Antibody substitutions against a Streptomyces ubiquitin-like domain-containing protein

The target is a ubiquitin-like domain-containing protein from Streptomyces, possibly a single domain of it: MSGEGDGTIQISVRSEDGHEVHFRVRSTTQMQKVMRAYCERVGSSLDAVRFLFDGERVRGYQTVGVLALVSGDTIDAMVEQVGA

The starting antibody Fv, with its heavy chain (HC) and light chain (LC) each numbered sequentially: VH: EVQLQQSGTVLARPGASVKMSCEASGYDFTRAQIHWVKQRPGQGLEWIGAIVPVYRFISYIQKFKGKAKLTAVTSTTSVYMELSSLTNEDSAVYYCTLGRRFRYLQYWGQGTLVTVSA VL: EIVLTQSPVTLSVTPGDSVSLSCRASRDVYDDVHWFQQTSHESPRLLIKYASTLLSGIPSRFSGSGSGTDFTLSINSVETEDFGMYFCQQNMNFLATFGGGTKLEIK

Predicted starting complex, target first:
């Protein structure tokens, strides 16, 4: 029962240059919603951005609860590498 | 460095209950997802359920609802599984396994053998 | 609950053969399929996560492919140490299931 009086927590998505976008989410929120909202905010397409947490790629089908995210956690948004 | 140490072999009679433990070390327990898996002799792997202590979230597959009960104790970084109303069908090795928060089950305990006999 | 169906049930080969093991899901599981090896009476060993990513320390003769409902574990040039049971597992919605397993045995 960690700090979610209404069942929500606040997480952030941080770009490579350190800018953060904050999201209020529930344990049932799918990460695809967070990822799409971030991309819309920063003007990127979803397939151009890779999202990492704890060194592992975040997948859109995963939920906040499955990832055991807590308030204050940060997802790193990185440029998706395409063939060289 | 991540280790899951499970409690020892249990010999039980039909109708009894058993409670087994899984102690995690080398990993941040507040971020852990602990899963339990059953394997009868010569049989495949059967997922029982999982617990996420930080959310107090527990999931069971339907077959084990009412049969298995998962609990966690943060101060000892331990998870427990209680099996009730034991029958011969409950004789098996029970594994605990730790998936980092991304739920691939990388670290496994050594297993707890439960033998139920009349 | 998502059912994983593995085939064949048993695969009899000689060392040096190349083999493919199938895992089919009853509905879309994206890439959330993971492969395990279990030899003798030891704990299962994770070989591949997320359909195709080899874990560190796993020989490169193992590979995985697939997405959606069809998944394949391939072993190129089977070694004697590879004989045993292979299980696929999915983890959608915090409600995991395992396939029934494929036994890889020496011919």
């Amino acid at each position: 029962m960690s700090g979610e009086g209404d069942g929500t927590i606040q997480i952030s998505v941080r770009s490579e240059d350190g800018h953060e976008v904050h999201f209020r989410v529930r344990s049932t929120t799918q990460m695809q919603k967070v990822m799409r909202a971030y991309c819309e905010r920063v003007g990127s397409s979803l397939d151009a951005v890779r999202f990492l947490f704890d060194g592992e790629r975040v997948r859109g089908y995963q939920t906040v609860g499955v990832l055991a995210l807590v308030s204050g956690d940060t997802i790193d948004a990185m440029v998706e590498q395409v063939g060289a | 460095e991540v280790q899951l140490q499970q409690s020892g072999t249990v010999l039980a009679r039909p109708g009894a209950s058993v409670k087994m433990s899984c102690e995690a070390s080398g990993y941040d327990f507040t971020r852990a997802q602990i899963h339990w898996v059953k394997q009868r002799p010569g049989q495949g792997l059967e997922w029982i359920g999982a617990i996420v202590p930080v959310y107090r979230f527990i999931s069971y597959i339907q077959k084990f609802k009412g049969k298995a009960k998962l609990t966690a104790v943060t101060s000892t970084t331990s998870v427990y599984m209680e099996l009730s109303s034991l029958t011969n069908e409950d004789s098996a090795v029970y594994y605990c396994t730790l998936g980092r928060r991304f739920r691939y089950l990388q670290y496994w305990g050594q297993g707890t053998l439960v033998t139920v006999s009349a | 609950e998502i059912v994983l169906t593995q085939s064949p049930v048993t695969l009899s080969v000689t060392p040096g053969d190349s083999v493919s093991l199938s895992c089919r899901a009853s509905r879309d599981v994206y890439d959330d399929v993971h492969w395990f090896q279990q030899t003798s009476h030891e704990s299962p060993r994770l070989l591949i996560k997320y359909a195709s990513t080899l874990l560190s320390g796993i020989p490169s003769r193992f590979s995985g492919s697939g997405s959606g409902t069809d998944f394949t574990l391939s072993i190129n040039s089977v070694e004697t140490e590879d004989f045993g049971m292979y299980f696929c597992q999915q983890n959608m919605n915090f409600l995991a299931t395992f396939g029934g397993g494929t036994k890889l045995e020496i011919k």

All structures and effects on binding are computed predictions, not measurements.

The first candidate has glutamine in place of HC Arg101 and tyrosine in place of LC Asp31, and the pair is predicted to weaken binding greatly. In the starting design, HC Arg101 in CDR-H3 lies against target Phe53 and Leu67 and forms a salt bridge with target Asp54. LC Asp31 in CDR-L1 pairs with target Arg59 and hydrogen-bonds to target Tyr61. The variant cannot be placed reliably. Removing two complementary charges is a plausible cause, though their shares are unknown. The starting design remains the current lead.

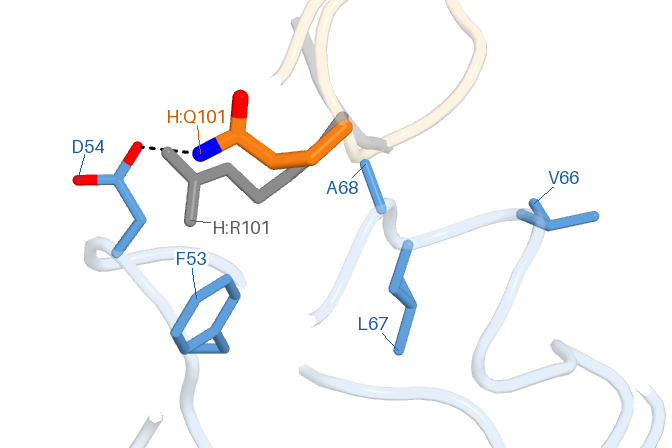
Glutamine in place of HC Arg101 near target Phe53, Asp54 and Leu67, with the old side chain gray, the new one orange and target residues blue. Throughout, dashed lines are the polar contacts of just the one model drawn; the text counts only contacts that most of the models share.

As a result of histidine in place of HC Phe102, predicted affinity is neither clearly gained nor lost. This CDR-H3 phenylalanine touches target Phe53, Glu56 and Leu67. Histidine instead hydrogen-bonds to the backbone of target Phe53 and rests against target Asp54 and Glu56, perhaps an even trade of nonpolar for polar contact. The substitution is not kept.

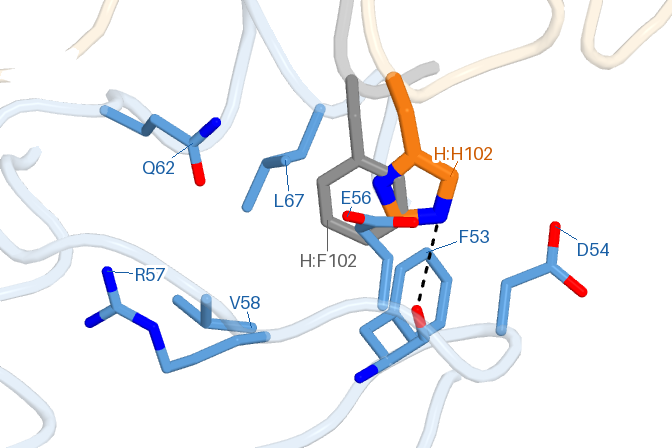
Histidine in place of HC Phe102, with target Phe53, Asp54, Glu56 and Leu67.

With isoleucine in place of HC Arg101 and leucine in place of LC Tyr30, modelled affinity appears lower than that of the current lead. Isoleucine still touches target Asp54, but offers it no charge and no longer reaches target Phe53 or Leu67. In CDR-L1, leucine meets target Tyr61 as the tyrosine does. The lost arginine is therefore the likelier cause, although the pairing cannot establish that.

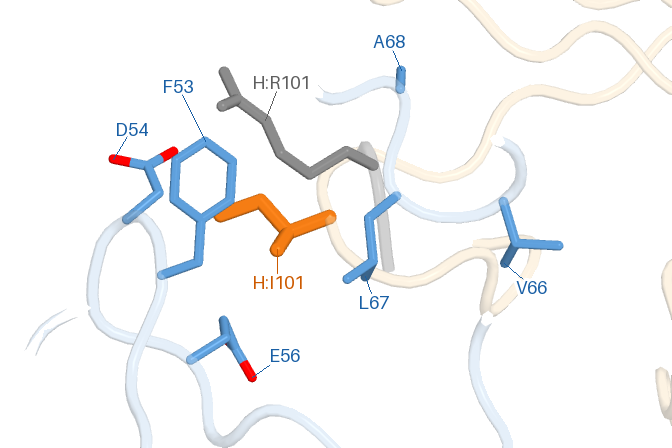
Isoleucine in place of HC Arg101, with target Phe53, Asp54 and Leu67.

With serine introduced in place of HC Phe102 and isoleucine in place of LC Phe94, computed affinity holds roughly steady. The small serine gives up the ring's contacts, while isoleucine in CDR-L3 settles against target Val66, which LC Phe94 only grazes. Either the HC ring contributes little or the LC gain offsets its loss. Neither change is carried forward.

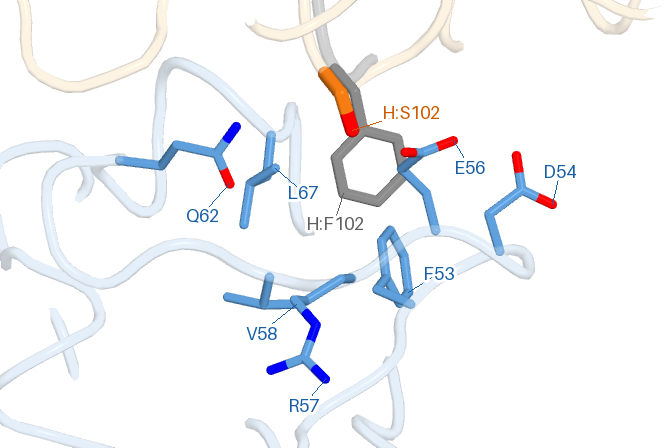
Serine in place of HC Phe102, with target Phe53, Glu56 and Leu67.

With glutamate in place of HC Arg103, predicted binding rises. The arginine in CDR-H3 leans on target Val66 with no salt bridge to the target, whereas glutamate touches and hydrogen-bonds to target Gln62. The benefit may come from that bond or from shedding a positive charge in an arginine-rich loop, and it survives the loss of the salt bridge between HC Arg100 and target Asp54. This candidate becomes the current lead.

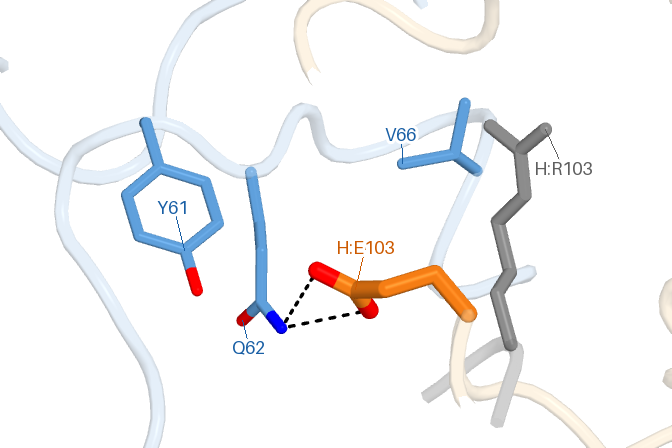
Glutamate in place of HC Arg103, with target Tyr61, Gln62 and Val66.

Aspartate in place of LC Tyr50 is predicted to weaken binding sharply. The CDR-L2 tyrosine lies across target Glu56 and Arg59 and hydrogen-bonds to target Gln62. Aspartate gains a salt bridge with target Arg59, but loses the ring's contacts and puts negative charge beside target Glu56. LC Asp31 also loses its hydrogen bond to target Tyr61. A neutral ring seems to suit this spot between opposite charges, and the tyrosine stays.

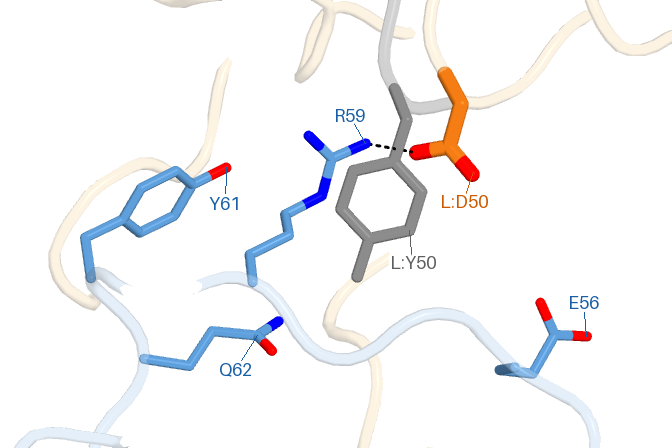
Aspartate in place of LC Tyr50, with target Glu56, Arg59 and Gln62.

As a result of isoleucine in place of LC Asp32, modelled affinity declines. Both side chains contact target Tyr61 from CDR-L1, so the local picture does not explain the result. The cost may arise farther away: HC Gln33 loses its hydrogen bond to the backbone of target Val66, and the salt bridge with target Asp54 passes from HC Arg101 to HC Arg100. The aspartate is retained.

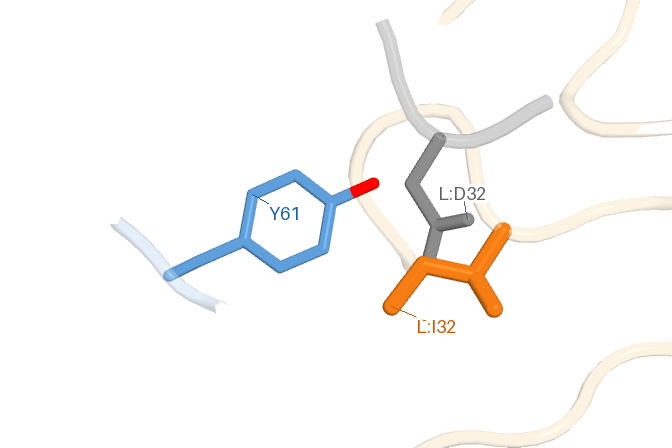
Isoleucine in place of LC Asp32, with target Tyr61.

A candidate with valine in place of LC Asp31 and isoleucine again in place of LC Asp32 has far lower predicted affinity than the current lead. Valine only brushes target Arg59 and Tyr61, and can make neither the salt bridge nor the hydrogen bond of the aspartate. The binder also shifts on the target. Since the isoleucine alone costs less, the extra penalty points to the loss of LC Asp31.

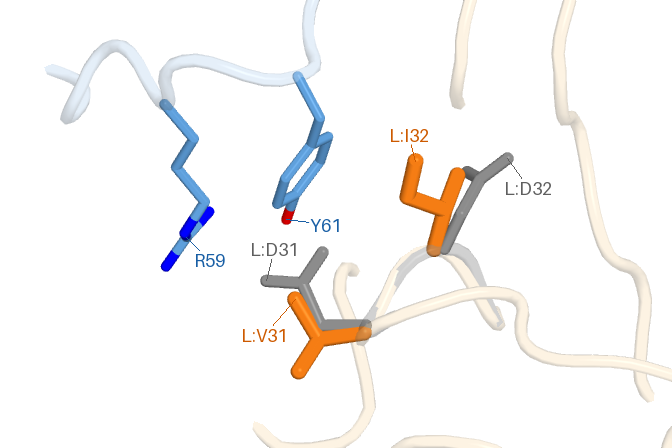
Valine and isoleucine in place of LC Asp31 and Asp32, with target Arg59 and Tyr61 and the old binder laid onto the new pose.

With tyrosine introduced in place of LC Asp32, computed affinity falls steeply. The aspartate sits against target Tyr61, but the variant yields no dependable binding geometry for comparison. As isoleucine also does worse here, the position may need a small or acidic side chain. The current lead is unchanged.

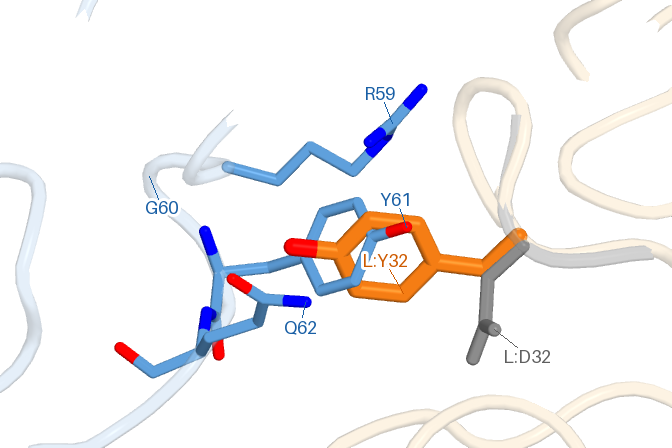
Tyrosine in place of LC Asp32, laid onto the earlier design's pose, with target Arg59, Tyr61 and Gln62.

With lysine in place of HC Phe102, predicted binding falls. Lysine touches target Asp54 and Glu56 and hydrogen-bonds to the former's backbone, yet forms a salt bridge with neither. The ring's contact with target Leu67 disappears, as do the hydrogen bonds from HC Glu103 to target Gln62 and from HC Tyr104 to target Glu56. Because the histidine and serine candidates hold level, disturbed neighbors or added charge explain this better than the missing ring. Phenylalanine stays.

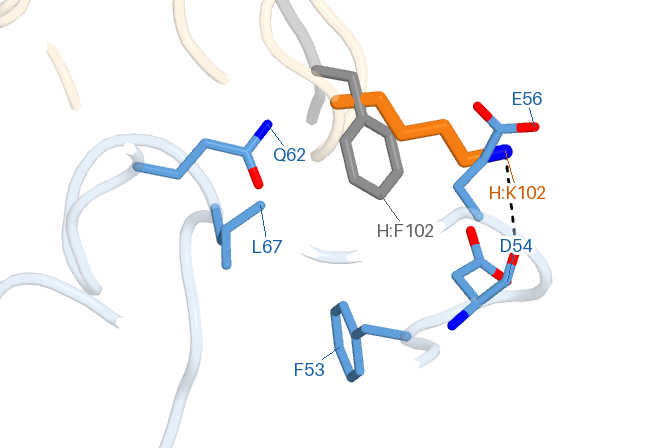
Lysine in place of HC Phe102, with target Asp54, Glu56 and Leu67.

Arginine in place of LC Tyr50, together with serine in place of LC Asn93, is predicted to weaken binding severely. No trustworthy arrangement of the complex emerges. LC Asn93 in CDR-L3 only skims target Gln30, so suspicion falls on the arginine, which removes a well-connected ring and would bring positive charge near target Arg59. Both changes are dropped.

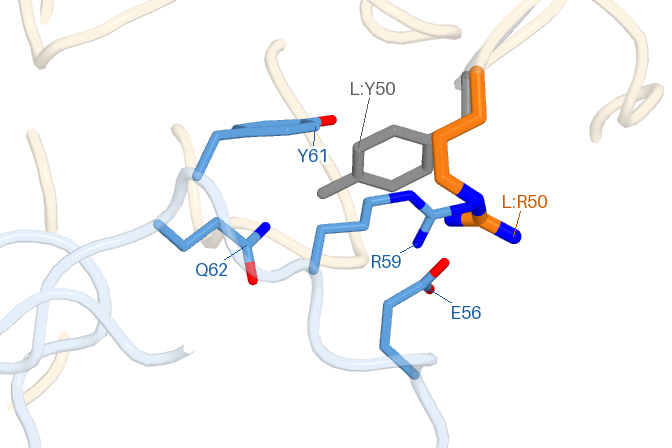
Arginine in place of LC Tyr50, laid onto the earlier design's pose, with target Glu56, Arg59 and Gln62.

As a result of isoleucine in place of LC Tyr30 and glutamate in place of LC Thr53, the binder gains predicted affinity. Isoleucine preserves the contact with target Tyr61. The CDR-L2 threonine has no lasting contact with the target, while glutamate forms a salt bridge with target Arg59, despite lying near target Glu56. That bridge, added with LC Tyr50 intact, is a plausible source of the gain, but neither substitution is tested alone. Both join HC Glu103 in the current lead.

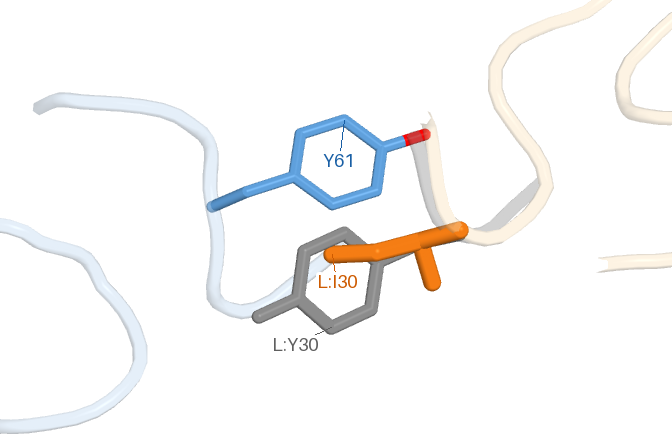
Isoleucine in place of LC Tyr30, with target Tyr61.

With glycine in place of HC Glu103, modelled affinity appears higher than that of the current lead. Glycine gives up the hydrogen bond to target Gln62 and makes no stable contact itself. However, HC Arg101 and Phe102 now pack against target Asp54, and HC Arg31 reaches target Val70. Glycine may let CDR-H3 settle more closely, which suggests that the earlier gain here owes something to removing the arginine. Glycine is carried forward.

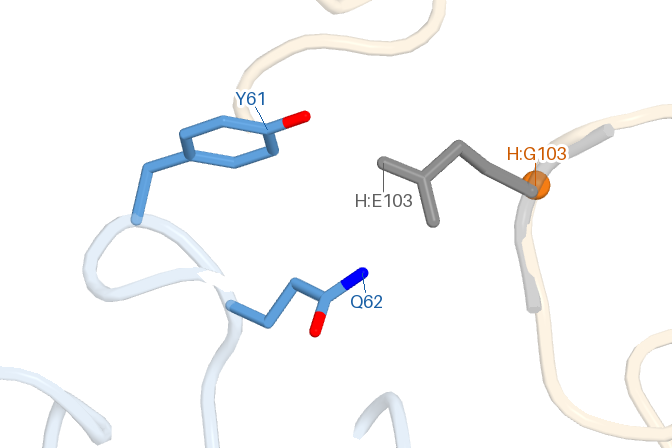
Glycine in place of HC Glu103, with target Tyr61 and Gln62.

With tyrosine introduced in place of HC Arg101 and glutamate in place of LC Tyr50, computed affinity drops a long way. The new tyrosine keeps the packing against target Phe53, Asp54 and Leu67, but trades the salt bridge for a hydrogen bond and loses the arginine's bonds to the backbone of target Leu67 and Ala68. Glutamate, like aspartate before it, pairs with target Arg59 at the expense of the ring's contacts. Both changes may hurt, and neither is kept.

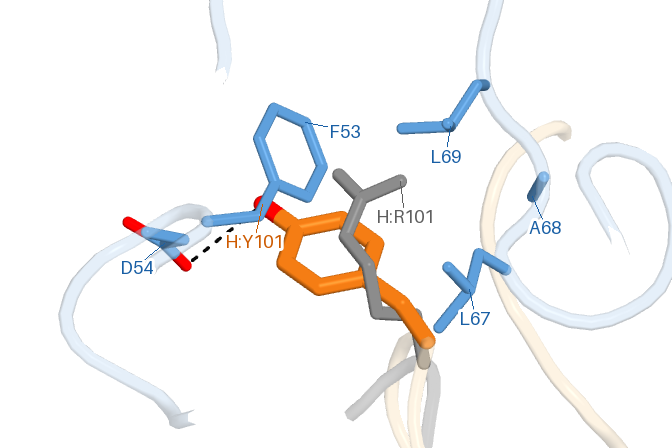
Tyrosine in place of HC Arg101, with target Phe53, Asp54, Leu67 and Ala68.

With valine in place of HC Tyr55, binding is expected to fall. This CDR-H2 tyrosine covers target Ser27, Gly65, Ala68 and Leu69 and hydrogen-bonds to the backbone of the last. Valine reaches only target Gly65, and is probably too short for a surface made largely of small residues. The current lead keeps its tyrosine.

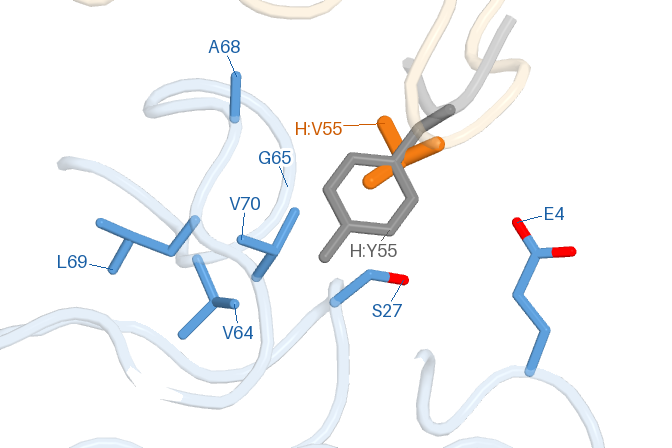
Valine in place of HC Tyr55, with target Ser27, Gly65, Ala68 and Leu69.

Threonine in place of HC Arg100 with asparagine in place of HC Arg101 is predicted to weaken binding. In the current lead, both arginines form salt bridges with target Asp54. Threonine makes no persistent contact, and asparagine retains only a hydrogen bond to the backbone of target Leu67. Depriving the aspartate of both positive partners is the likely cost, and the arginines stay.

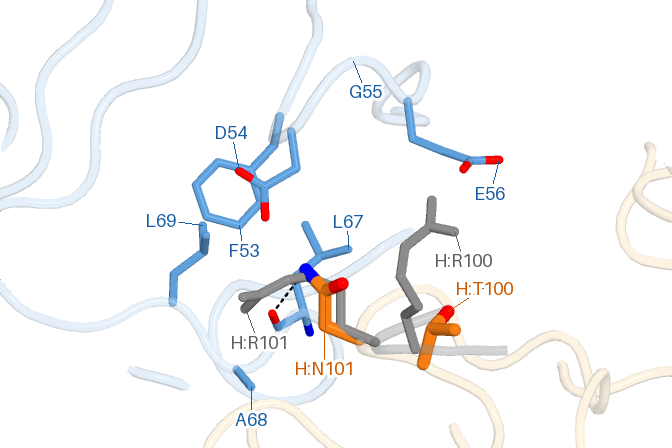
Threonine and asparagine in place of HC Arg100 and Arg101, with target Phe53, Asp54 and Leu67.

As a result of threonine in place of HC Phe57, modelled affinity is reduced. The CDR-H2 phenylalanine rests on target Ser27 and Gly65, whereas threonine has no steady hold on the target. Some CDR-H3 contacts with target Asp54 also lapse. As with HC Tyr55, a large ring seems to supply reach that a short side chain lacks, and the substitution is set aside.

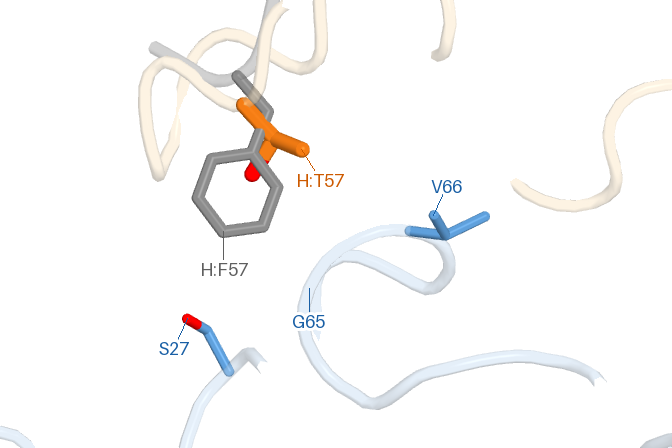
Threonine in place of HC Phe57, with target Ser27, Gly65 and Val66.

The best design overall has glycine in place of HC Arg103, isoleucine in place of LC Tyr30 and glutamate in place of LC Thr53. It has a confidently modelled interface and is predicted to bind far better than the starting design: VH: EVQLQQSGTVLARPGASVKMSCEASGYDFTRAQIHWVKQRPGQGLEWIGAIVPVYRFISYIQKFKGKAKLTAVTSTTSVYMELSSLTNEDSAVYYCTLGRRFGYLQYWGQGTLVTVSA VL: EIVLTQSPVTLSVTPGDSVSLSCRASRDVIDDVHWFQQTSHESPRLLIKYASELLSGIPSRFSGSGSGTDFTLSINSVETEDFGMYFCQQNMNFLATFGGGTKLEIK

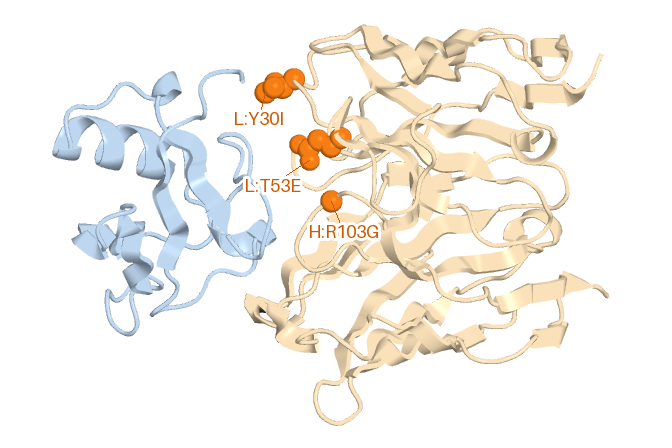
The whole final complex, with the target pale blue, the binder pale orange and side chains that differ from the start as orange spheres.

For this target, the predictions favor a binder that matches two charged sites. Target Asp54 is best met by HC Arg100 and Arg101, the latter also engaging target Phe53, Leu67 and Ala68. Every candidate lacking HC Arg101 fares worse, although each carries a second substitution. Target Arg59 is best met by acidic side chains at LC positions 31 and 53, with a neutral tyrosine at LC position 50. Aromatic rings at HC positions 55 and 57 suit the surface around target Ser27 and Gly65. Beside target Tyr61, aspartate is preferred at LC position 32, while LC position 30 accepts isoleucine.

Within CDR-H3, the predictions favor glycine at HC position 103 and allow some variety at HC position 102, though not lysine. They argue against a charge at LC position 50, hydrophobic or bulky replacements for LC Asp31 and Asp32, and short side chains in place of the CDR-H2 rings. A new salt bridge looks most promising where it adds to existing contacts without displacing them.